The target is Fatty acid-binding protein homolog 4-like, from Branchiostoma; the sequence shown may be one domain of it.

Target sequence: MEKDANISQLTGRWRQDHSQNENYDEFLRENGLSWWIRKLVKLFKISPIEEYIVNGNQITYRQYTNQQRPSVDMTLTLGQPQNISMRGLGNFETVVSLDEYGRLVTRTKKASGEMVTTGRIDSQGQLELSILLPTGKTCRRVLKRVQ

Starting binder, a minibinder of 82 residues and the first reference: MFFFFFFDPKEMFELFKMFRKLYLEKLKELDGDHSPDGKKERKKLEKLFKKAEDEFQDFVENYDVPDDQYEEYVRFFKRVRR

Modelled complex:
């Protein structure tokens, strides 16, 4: 019951609140962003819109930067490992699941190592992400719902 | 969740244009500084920009452009290189 309500609340559009980031540059670097891009992201507080659509055991993830067409558009099935090949991101394996507390856990395996993201909706309705990087550091991201 | 940033080539091109603009503005500020420190900073900036330019060109050259978008992307990337 509480698990189902928590994941349903993920549906919607979200934008990052840069003021609450922790180890964000490290996260971007581990995602393969070049130094000059990371500098721009920091200077201009670049925040794409991240959209989630939860439908049963499927989660569709879309990312919009400054175009009407999403730059990322994928659908994942809970508990099912999937091999993803995307231009600019390379090849990786990802699995999305729920932990015993109903939090969304995403494990992404690349040649460079594994990244584990745990997500929850906090009491203020914000999406809080805790990302364990291959380096052992944890990145914190907080996203606010948008229209 | 698992992904944060992915930029397609058009978005990467826009980002590079933003970076080039910052570089040119900074370089212009240094045109009036003929001191040894100013000349050294100018050389440093030119080296940093060259590195970024090379990385962007490598991205363009190695991006697997979809067949139905090939002409569009080639036009954009030719503009960026020169």
């Amino acid at each position: 019951m509480e698990k189902d309500a928590n994941i349903s609340q993920l549906t919607g559009r979200w934008r990052q609140d840069h003021s609450q980031n922790e180890n964000y540059d490290e996260f971007l670097r581990e995602n393969g962003l070049s130094w000059w891009i990371r500098k721009l992201v920091k200077l201009f507080k670049i925040s794409p819109i991240e959209e989630y659509i939860v439908n049963g055991n499927q989660i569709t993830y879309r990312q919009y930067t400054n175009q009407q067409r999403p730059s990322v558009d994928m659908t994942l099935t809970l508990g099912q490992p999937q091999n993803i090949s995307m231009r600019g991101l390379g090849n990786f394996e990802t699995v999305v699941s729920l932990d015993e507390y109903g939090r969304l856990v995403t494990r992404t395996k690349k040649a460079s190592g594994e990244m584990v993201t745990t997500g929850r909706i906090d009491s203020q309705g914000q999406l809080e992400l805790s990302i364990l990087l291959p380096t052992g550091k944890t990145c914190r991201r907080v996203l606010k719902r948008v229209q | 969740m698992f992904f944060f940033f992915f930029f397609d080539p058009k978005e990467m091109f826009e980002l590079f244009k933003m970076f080039r603009k910052l570089y040119l503005e900074k370089l212009k500020e240094l045109d009036g500084d003929h001191s040894p420190d100013g000349k050294k900073e100018r050389k440093k900036l030119e080296k940093l920009f060259k590195k970024a330019e090379d990385e962007f060109q490598d991205f363009v050259e190695n991006y697997d452009v979809p067949d139905d978008q090939y002409e569009e992307y080639v036009r954009f990337f030719k503009r960026v290189r020169r």

Structures and outcomes alike are computed, not measured: each effect reported here rests on how favorably a structure prediction model judges the interface.

The first design carries a single edit, Glu55Tyr, in the binder's second helix. In the reference, Glu55 makes only slight contact with the target's Ser34, Trp35 and Trp36. Owing to Glu55Tyr, the complex is predicted to weaken by a large margin, and the reference stays as it was. The model gives no dependable placement for Tyr55, so its contacts cannot explain the loss. A bulky, uncharged ring may simply be a poor replacement for a smaller acidic side chain here.

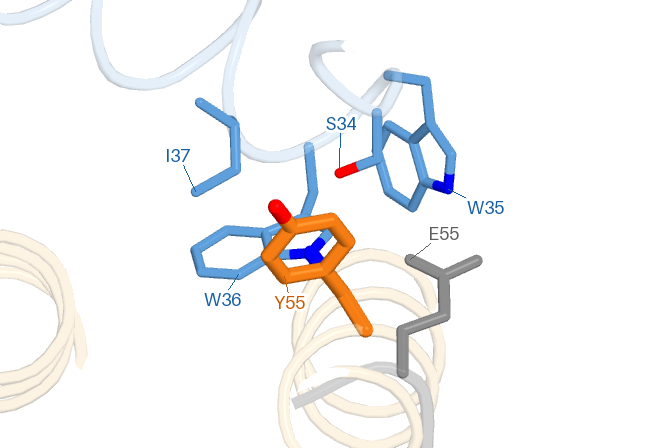
Close-up of Glu55Tyr with the target's Ser34, Trp35, Trp36 and Ile37; the old side chain is gray, the new one orange and the target's residues blue. Only one of the repeated predictions is pictured each time, with dashes for its possible hydrogen bonds; the text counts only contacts that most of the models share.

The next design combines Met1Trp, Phe5His and Pro66Gln, all in binder loops. Met1 lies against the target's Tyr52 and Leu104, Phe5 sits among Leu28, Leu33, Val41, Ile46 and Pro48, and Pro66 has no steady target contact. Together, the three edits are predicted to leave binding to the target about unchanged, so none is carried forward. Trp1 reaches a wider patch, including Tyr61, Met74, Leu76 and Thr106, whereas His5 leaves its old greasy surroundings for Met86 and Leu89. Gains at one end of the loop may offset losses at the other, though the edits are not separated.

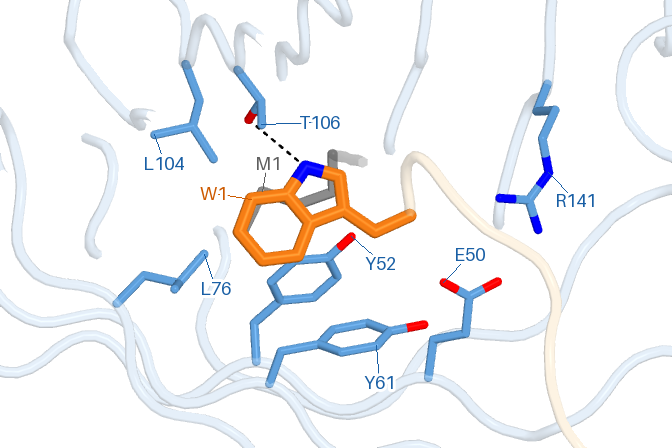
Close-up of Met1Trp with the target's Glu50, Tyr52, Tyr61, Leu76, Leu104, Thr106 and Arg141.

Another three-edit design brings in Phe3Asn and Phe4Gly in the N-terminal loop and Arg79Glu in the third helix. Phe3 touches the target's Met74 and Phe92, with a backbone hydrogen bond to Tyr61. Phe4 contacts Tyr24, Phe27, Leu28, Pro48 and Arg141, and its backbone bonds to Gln63. Arg79 has no steady contact. Phe3Asn, Phe4Gly and Arg79Glu: virtually no change in predicted binding, and the reference is kept. Asn3 moves to Phe27 and Met115, with a backbone hydrogen bond to Asn31, while Gly4 retains only the backbone bond to Gln63. The contacts do not show why losing two aromatic rings costs so little.

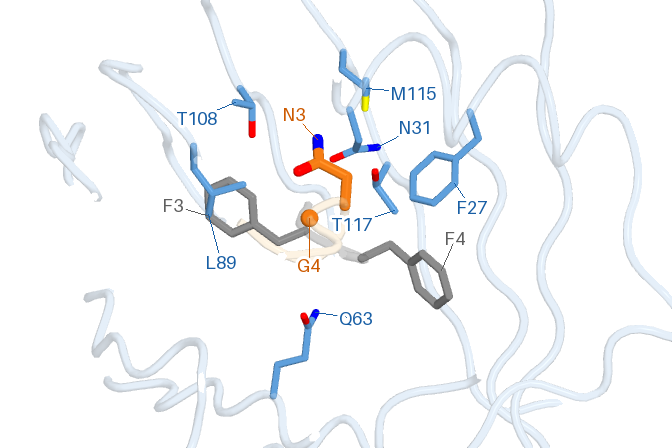
Close-up of Phe3Asn and Phe4Gly with the target's Phe27, Asn31, Gln63, Leu89, Thr108, Met115 and Thr117.

Met18Asp stands alone in the next design. Met18, in the binder's first helix, rests against the target's Phe44. Put simply, Met18Asp is predicted to make this binder stick to the target less tightly, and the edit is dropped. Asp18 keeps only a marginal contact with Phe44, and the binder's neighboring Leu22 loses its own contact with that ring. A likely reason is that a charged side chain is a poor partner for a nonpolar aromatic surface.

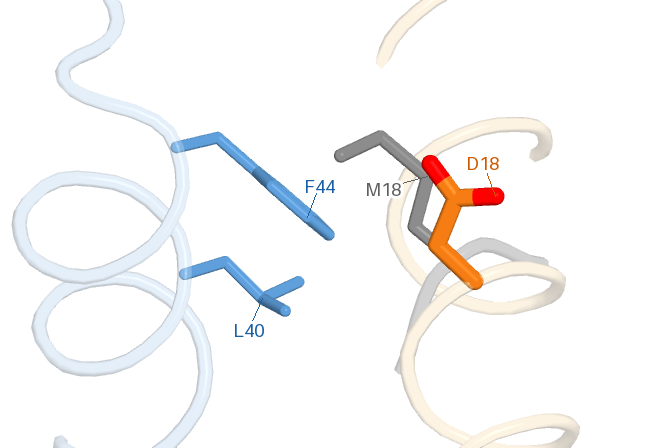
Close-up of Met18Asp with the target's Leu40 and Phe44.

Phe6Asn is also tested by itself. Phe6, in the N-terminal loop, lies over the target's Ser71, Val72, Arg87, Gly88 and Leu89, and its backbone hydrogen-bonds to Gln63. In this binder, Phe6Asn is predicted to boost binding, so Asn6 enters the reference. The new side chain touches fewer residues, Ser71 and Leu89, but it hydrogen-bonds to the backbone of Ser71 and Arg87. The gain plausibly comes from those polar contacts, which a phenylalanine side chain cannot make.

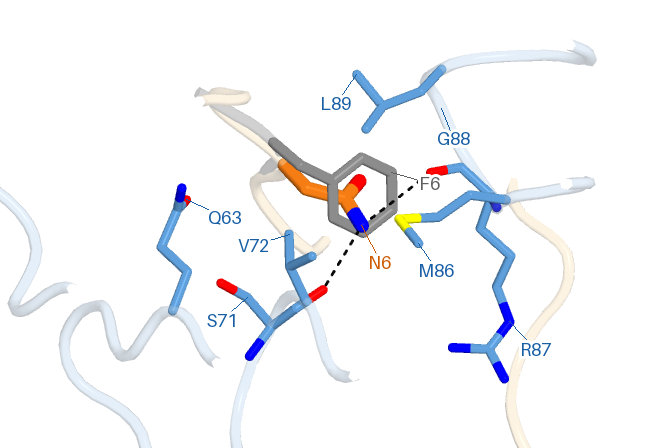
Close-up of Phe6Asn with the target's Gln63, Ser71, Val72, Met86, Arg87, Gly88 and Leu89.

On this updated reference, a design joins Phe2Gly and Asp8Thr in the N-terminal loop with Glu55Asp in helix 2. Phe2 contacts the target's Tyr61, Met74, Leu76, Val96 and Thr106, and its backbone bonds to Tyr61. Asp8 has no steady contact, and Glu55 now hydrogen-bonds to Ser34 and Trp36. In silico, the combination should lower affinity for the target, and the reference stands. Gly2 has little more than a grazing contact with Phe27, Thr8 gains Ser71, and Asp55 hydrogen-bonds to Trp35 instead. Loss of the nonpolar side chain at position 2 may contribute, but the edits cannot be told apart here.

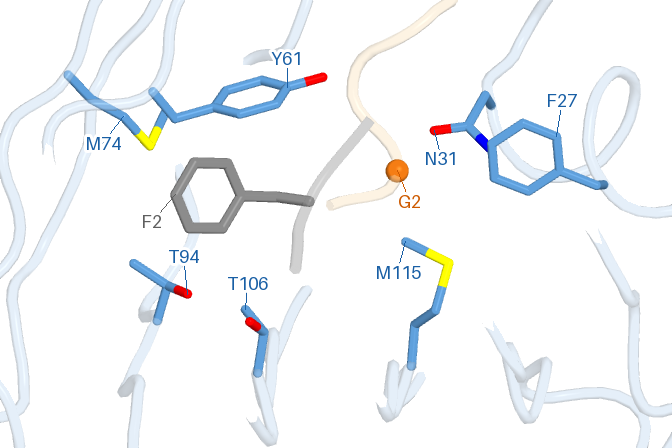
Close-up of Phe2Gly with the target's Phe27, Asn31, Tyr61, Met74, Thr94, Thr106 and Met115.

The following design changes the two helices that face the target: Glu11Lys and Leu22Phe in helix 1, Ala52Tyr in helix 2. Glu11 hydrogen-bonds to the target's Thr65 and to the backbone of Asn66, Leu22 touches Leu43, and Ala52 lies on Trp36. Owing to these three edits, the complex is predicted to weaken, and all are set aside. Lys11 still touches Thr65 but without the hydrogen bonds; Phe22 adds Lys39 to Leu43, and Tyr52 stays on Trp36. The lost polar contacts at position 11 are one possible cause, not an isolated one.

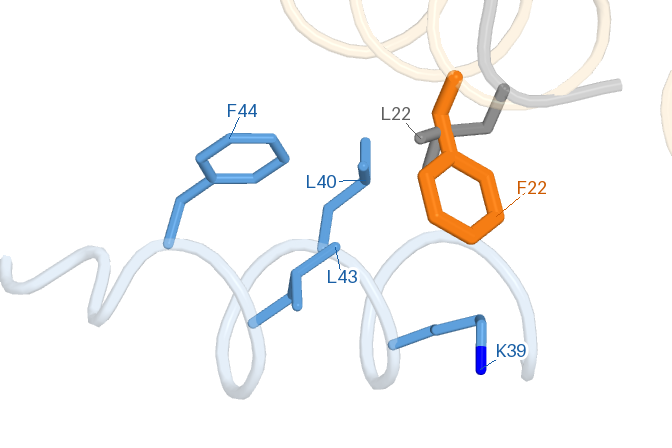
Close-up of Leu22Phe with the target's Lys39, Leu40, Leu43 and Phe44.

Phe4Glu, Glu11Phe and Asp68Asn come together next. Phe4 sits in the N-terminal loop against the target's Leu89 and Phe92, with its backbone bonded to Gln63. Glu11 holds Thr65 and the Asn66 backbone as before, and Asp68, in a later loop, has no steady contact. The trio is predicted to weaken binding to the target severely, so the reference does not move. Glu4 forms a salt bridge with Lys110 and touches Asn31 and Leu89, while Phe11 meets Ile46 and Thr65 without a hydrogen bond. One new salt bridge evidently does not compensate for the changes elsewhere, though which edit costs most is unknown.

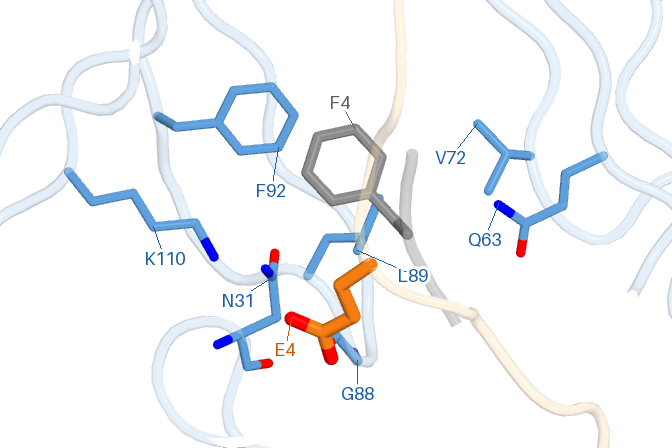
Close-up of Phe4Glu with the target's Asn31, Gln63, Val72, Gly88, Leu89, Phe92 and Lys110.

A further design shortens three side chains: Met1Ser and Asn6Ser in the N-terminal loop, and Met18Val in helix 1. Met1 touches the target's Tyr52 and Leu104 and makes a backbone hydrogen bond to Thr117. Asn6 bonds to the backbone of Ser71 and Arg87, and Met18 meets Leu40 and Phe44. Met1Ser, Asn6Ser and Met18Val: a worse binder, by prediction, and none is retained. Ser1 has only faint contact with Glu50, Tyr61 and Arg141, Ser6 keeps Leu89 but neither hydrogen bond, and Val18 keeps Phe44 but not Leu40. Smaller side chains probably leave less contact overall, with the blame unassigned.

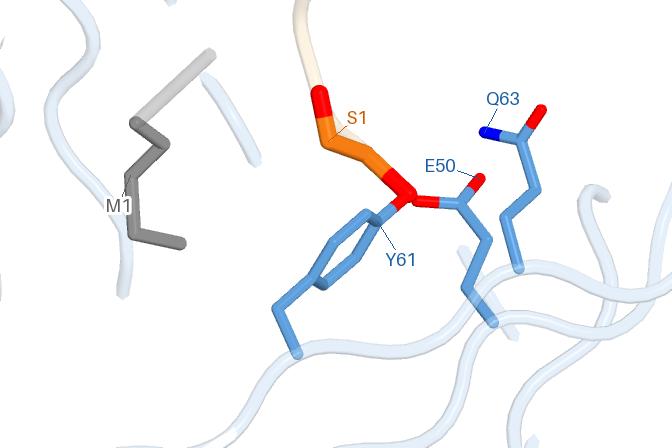
Close-up of Met1Ser with the target's Glu50, Tyr61 and Gln63, the old binder laid onto the new pose.

The N-terminal loop is edited again with Met1Phe, Phe2Asn and Asn6Phe. In the reference, Met1 contacts the target's Tyr52 and Leu104, Phe2 contacts Tyr61, Met74, Leu76, Val96 and Thr106, and Asn6 makes its two hydrogen bonds to the backbone of Ser71 and Arg87. Put simply, the three edits are predicted to make this binder stick to the target less tightly, and the reference is unchanged. Phe1 takes over much of the surface Phe2 had covered, and Asn2 hydrogen-bonds to Thr108, Thr117 and the Met115 backbone. Phe6 retains only Leu89. The loss of Asn6's polar contacts may outweigh the new ones, but the edits remain entangled.

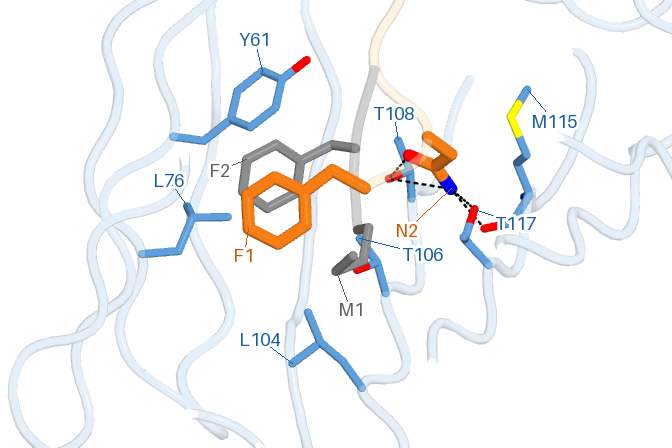
Close-up of Met1Phe and Phe2Asn with the target's Tyr61, Leu76, Leu104, Thr106, Thr108, Met115 and Thr117.

Asn6Tyr, Leu15Ile and Ala52Val form the next set, placed in the N-terminal loop, helix 1 and helix 2. Asn6 holds the backbone of the target's Ser71 and Arg87, Leu15 touches Leu40, and Ala52 lies on Trp36. In this binder, the set is predicted to reduce binding greatly, and it is not adopted. Tyr6 contacts Ser71, Val72 and Met86 but makes neither hydrogen bond. Ile15 adds Trp36 and Ile37 to Leu40, and Val52 remains on Trp36. Replacing the small polar Asn6 with a bulky ring is a plausible part of the cost, though not a proven one.

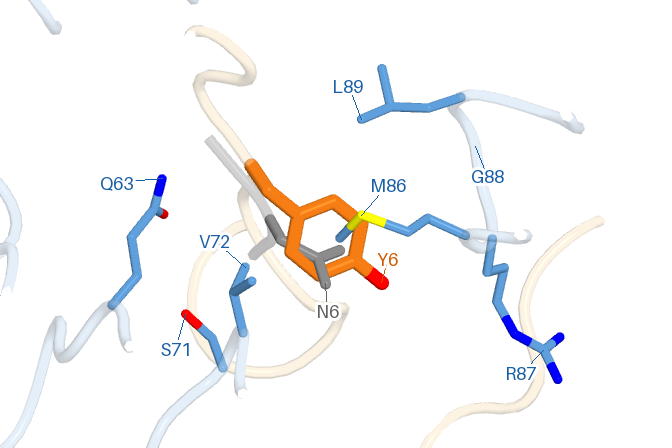
Close-up of Asn6Tyr with the target's Gln63, Ser71, Val72, Met86, Arg87, Gly88 and Leu89.

Phe2Ile, Glu11Lys and Phe19Ile are then tried together. Phe2 is the loop residue spread over the target's Tyr61, Met74, Leu76, Val96 and Thr106; Glu11 hydrogen-bonds to Thr65 and the Asn66 backbone; and Phe19, in helix 1, lies against Trp35, Trp36 and Leu40. In silico, this combination should lower affinity for the target by a wide margin, and the reference holds. The binder shifts on the target. Ile2 keeps only Met74, Lys11 touches Val72, and Ile19 contacts Leu40 and Ile46 but neither tryptophan. Removing an aromatic ring beside two tryptophans may matter, but the shift involves all three edits.

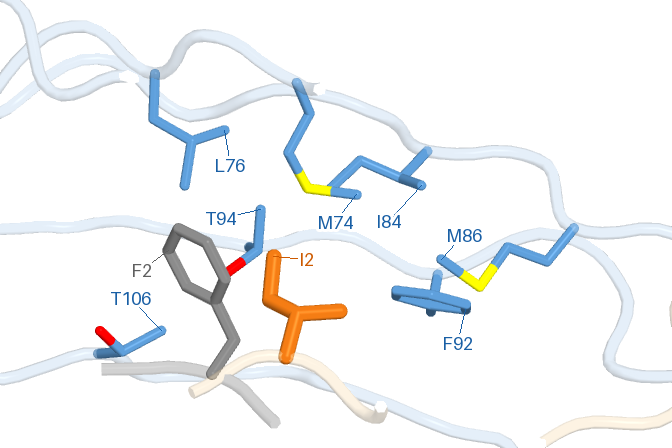
Close-up of Phe2Ile with the target's Met74, Leu76, Ile84, Met86, Phe92, Thr94 and Thr106.

The same three positions change in another way: Phe2Lys, Glu11Asp and Phe19Tyr. The old residues and their contacts are those just described. Owing to these edits, the complex is predicted to strengthen, and all three join the reference. Lys2 gives up the wide nonpolar patch and touches Thr108. Asp11 hydrogen-bonds to Thr65 and Gln67, and Tyr19 keeps Trp35, Trp36 and Leu40. Preserving an acid at position 11 and an aromatic ring at 19 fits the result, but no design separates the three contributions.

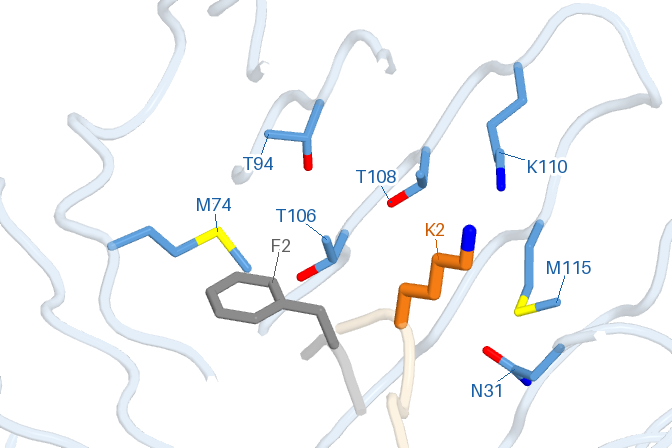
Close-up of Phe2Lys with the target's Asn31, Met74, Thr94, Thr106, Thr108, Lys110 and Met115.

Glu55Asp now returns without companions. Glu55, in helix 2, hydrogen-bonds to the target's Ser34 and Trp36. By prediction, Glu55Asp weakens binding to the target, and Glu55 stays. Asp55 makes the same hydrogen bonds and also touches Trp36, so its own contacts do not explain the loss. Elsewhere, the salt bridge to the target's Arg69 passes from the binder's Glu72 to its Asp8; whether that matters is unclear.

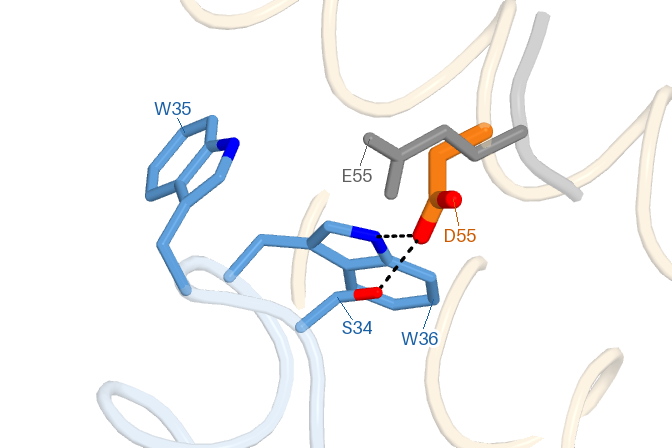
Close-up of Glu55Asp with the target's Ser34, Trp35 and Trp36.

Gln69Tyr is a lone edit in the loop before helix 3. Gln69 hydrogen-bonds to the target's Arg69 and lies against it. Gln69Tyr: a worse binder, as modelled, and the reference is kept. Tyr69 has no steady target contact, and Asp11 also loses its hydrogen bond to the target's Gln67. The simplest inference is that the polar contact with Arg69 is missed.

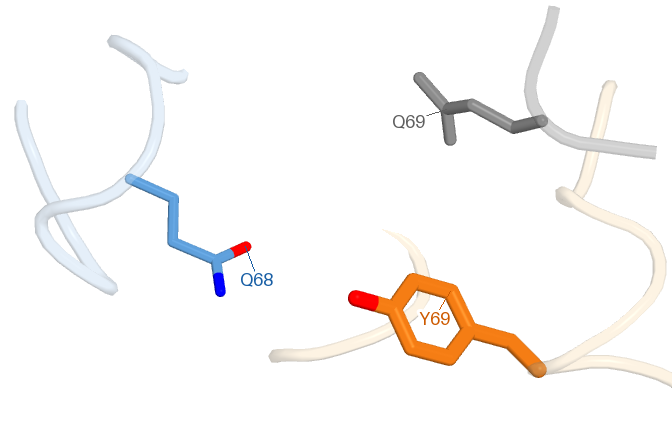
Close-up of Gln69Tyr with the target's Gln68, the old binder laid onto the new pose.

Phe4Val tests the N-terminal loop once more. Phe4 touches the target's Val72, Leu89 and Phe92, and its backbone hydrogen-bonds to Gln63. Put simply, Phe4Val is predicted to make this binder stick to the target about as before, and the edit is not carried forward. Val4 contacts Phe27 instead, while the backbones of Phe3 and Asn6 now bond to Tyr61 and Gln63. Those new backbone bonds may offset the smaller nonpolar contact.

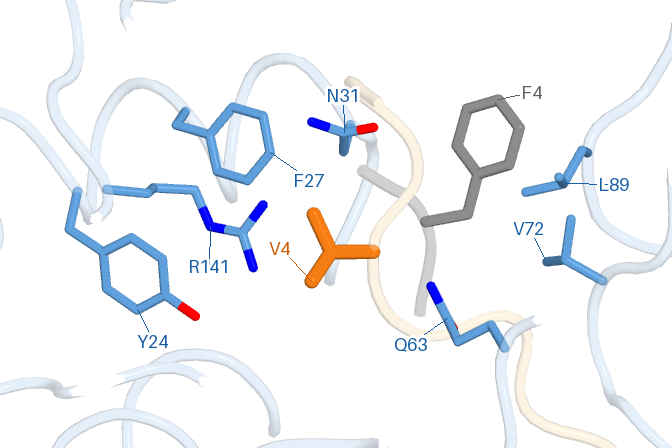
Close-up of Phe4Val with the target's Tyr24, Phe27, Asn31, Gln63, Val72, Leu89 and Arg141.

The best design overall is therefore the reference carrying Phe2Lys, Phe6Asn, Glu11Asp and Phe19Tyr, predicted to bind far better than the starting binder: MKFFFNFDPKDMFELFKMYRKLYLEKLKELDGDHSPDGKKERKKLEKLFKKAEDEFQDFVENYDVPDDQYEEYVRFFKRVRR

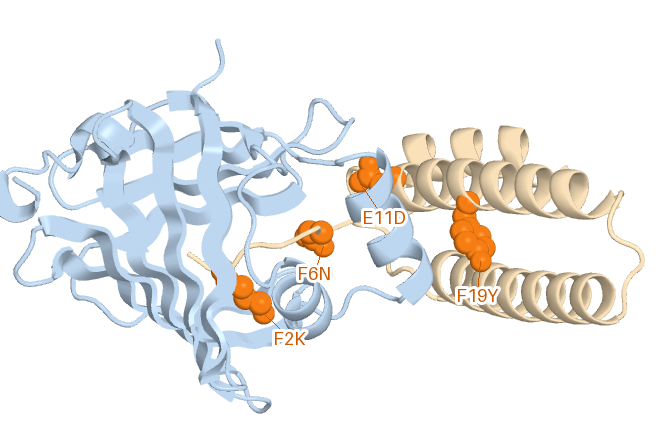
The whole final complex, with the target pale blue, the binder pale orange and the side chains that differ from the start as orange spheres.

For this target, the predictions favor a binder that matches each patch with its own chemistry. Position 6 has the clearest preference: asparagine, which reaches the backbone of the target's Ser71 and Arg87, improves on phenylalanine when tested alone, while serine, phenylalanine and tyrosine later appear only in weaker combinations. Position 55 favors glutamate over both tyrosine and the shorter aspartate. Position 18, beside Leu40 and Phe44, wants a nonpolar side chain such as methionine and should avoid aspartate. Position 69 favors glutamine, facing Arg69, over tyrosine.

Other lessons are less certain because the edits came together. An acid at position 11, near Thr65, and an aromatic residue at 19, against Trp35 and Trp36, occur in the favored design; lysine or phenylalanine at 11 and isoleucine at 19 occur only in weaker ones. Lysine at 2 is favored in its set, whereas glycine, asparagine and isoleucine fall in losing sets. Position 4 tolerates valine, but glutamate there belongs to a much weaker combination. Leu15, Leu22 and Ala52, which line the helical face, are best left alone until their edits are tested singly.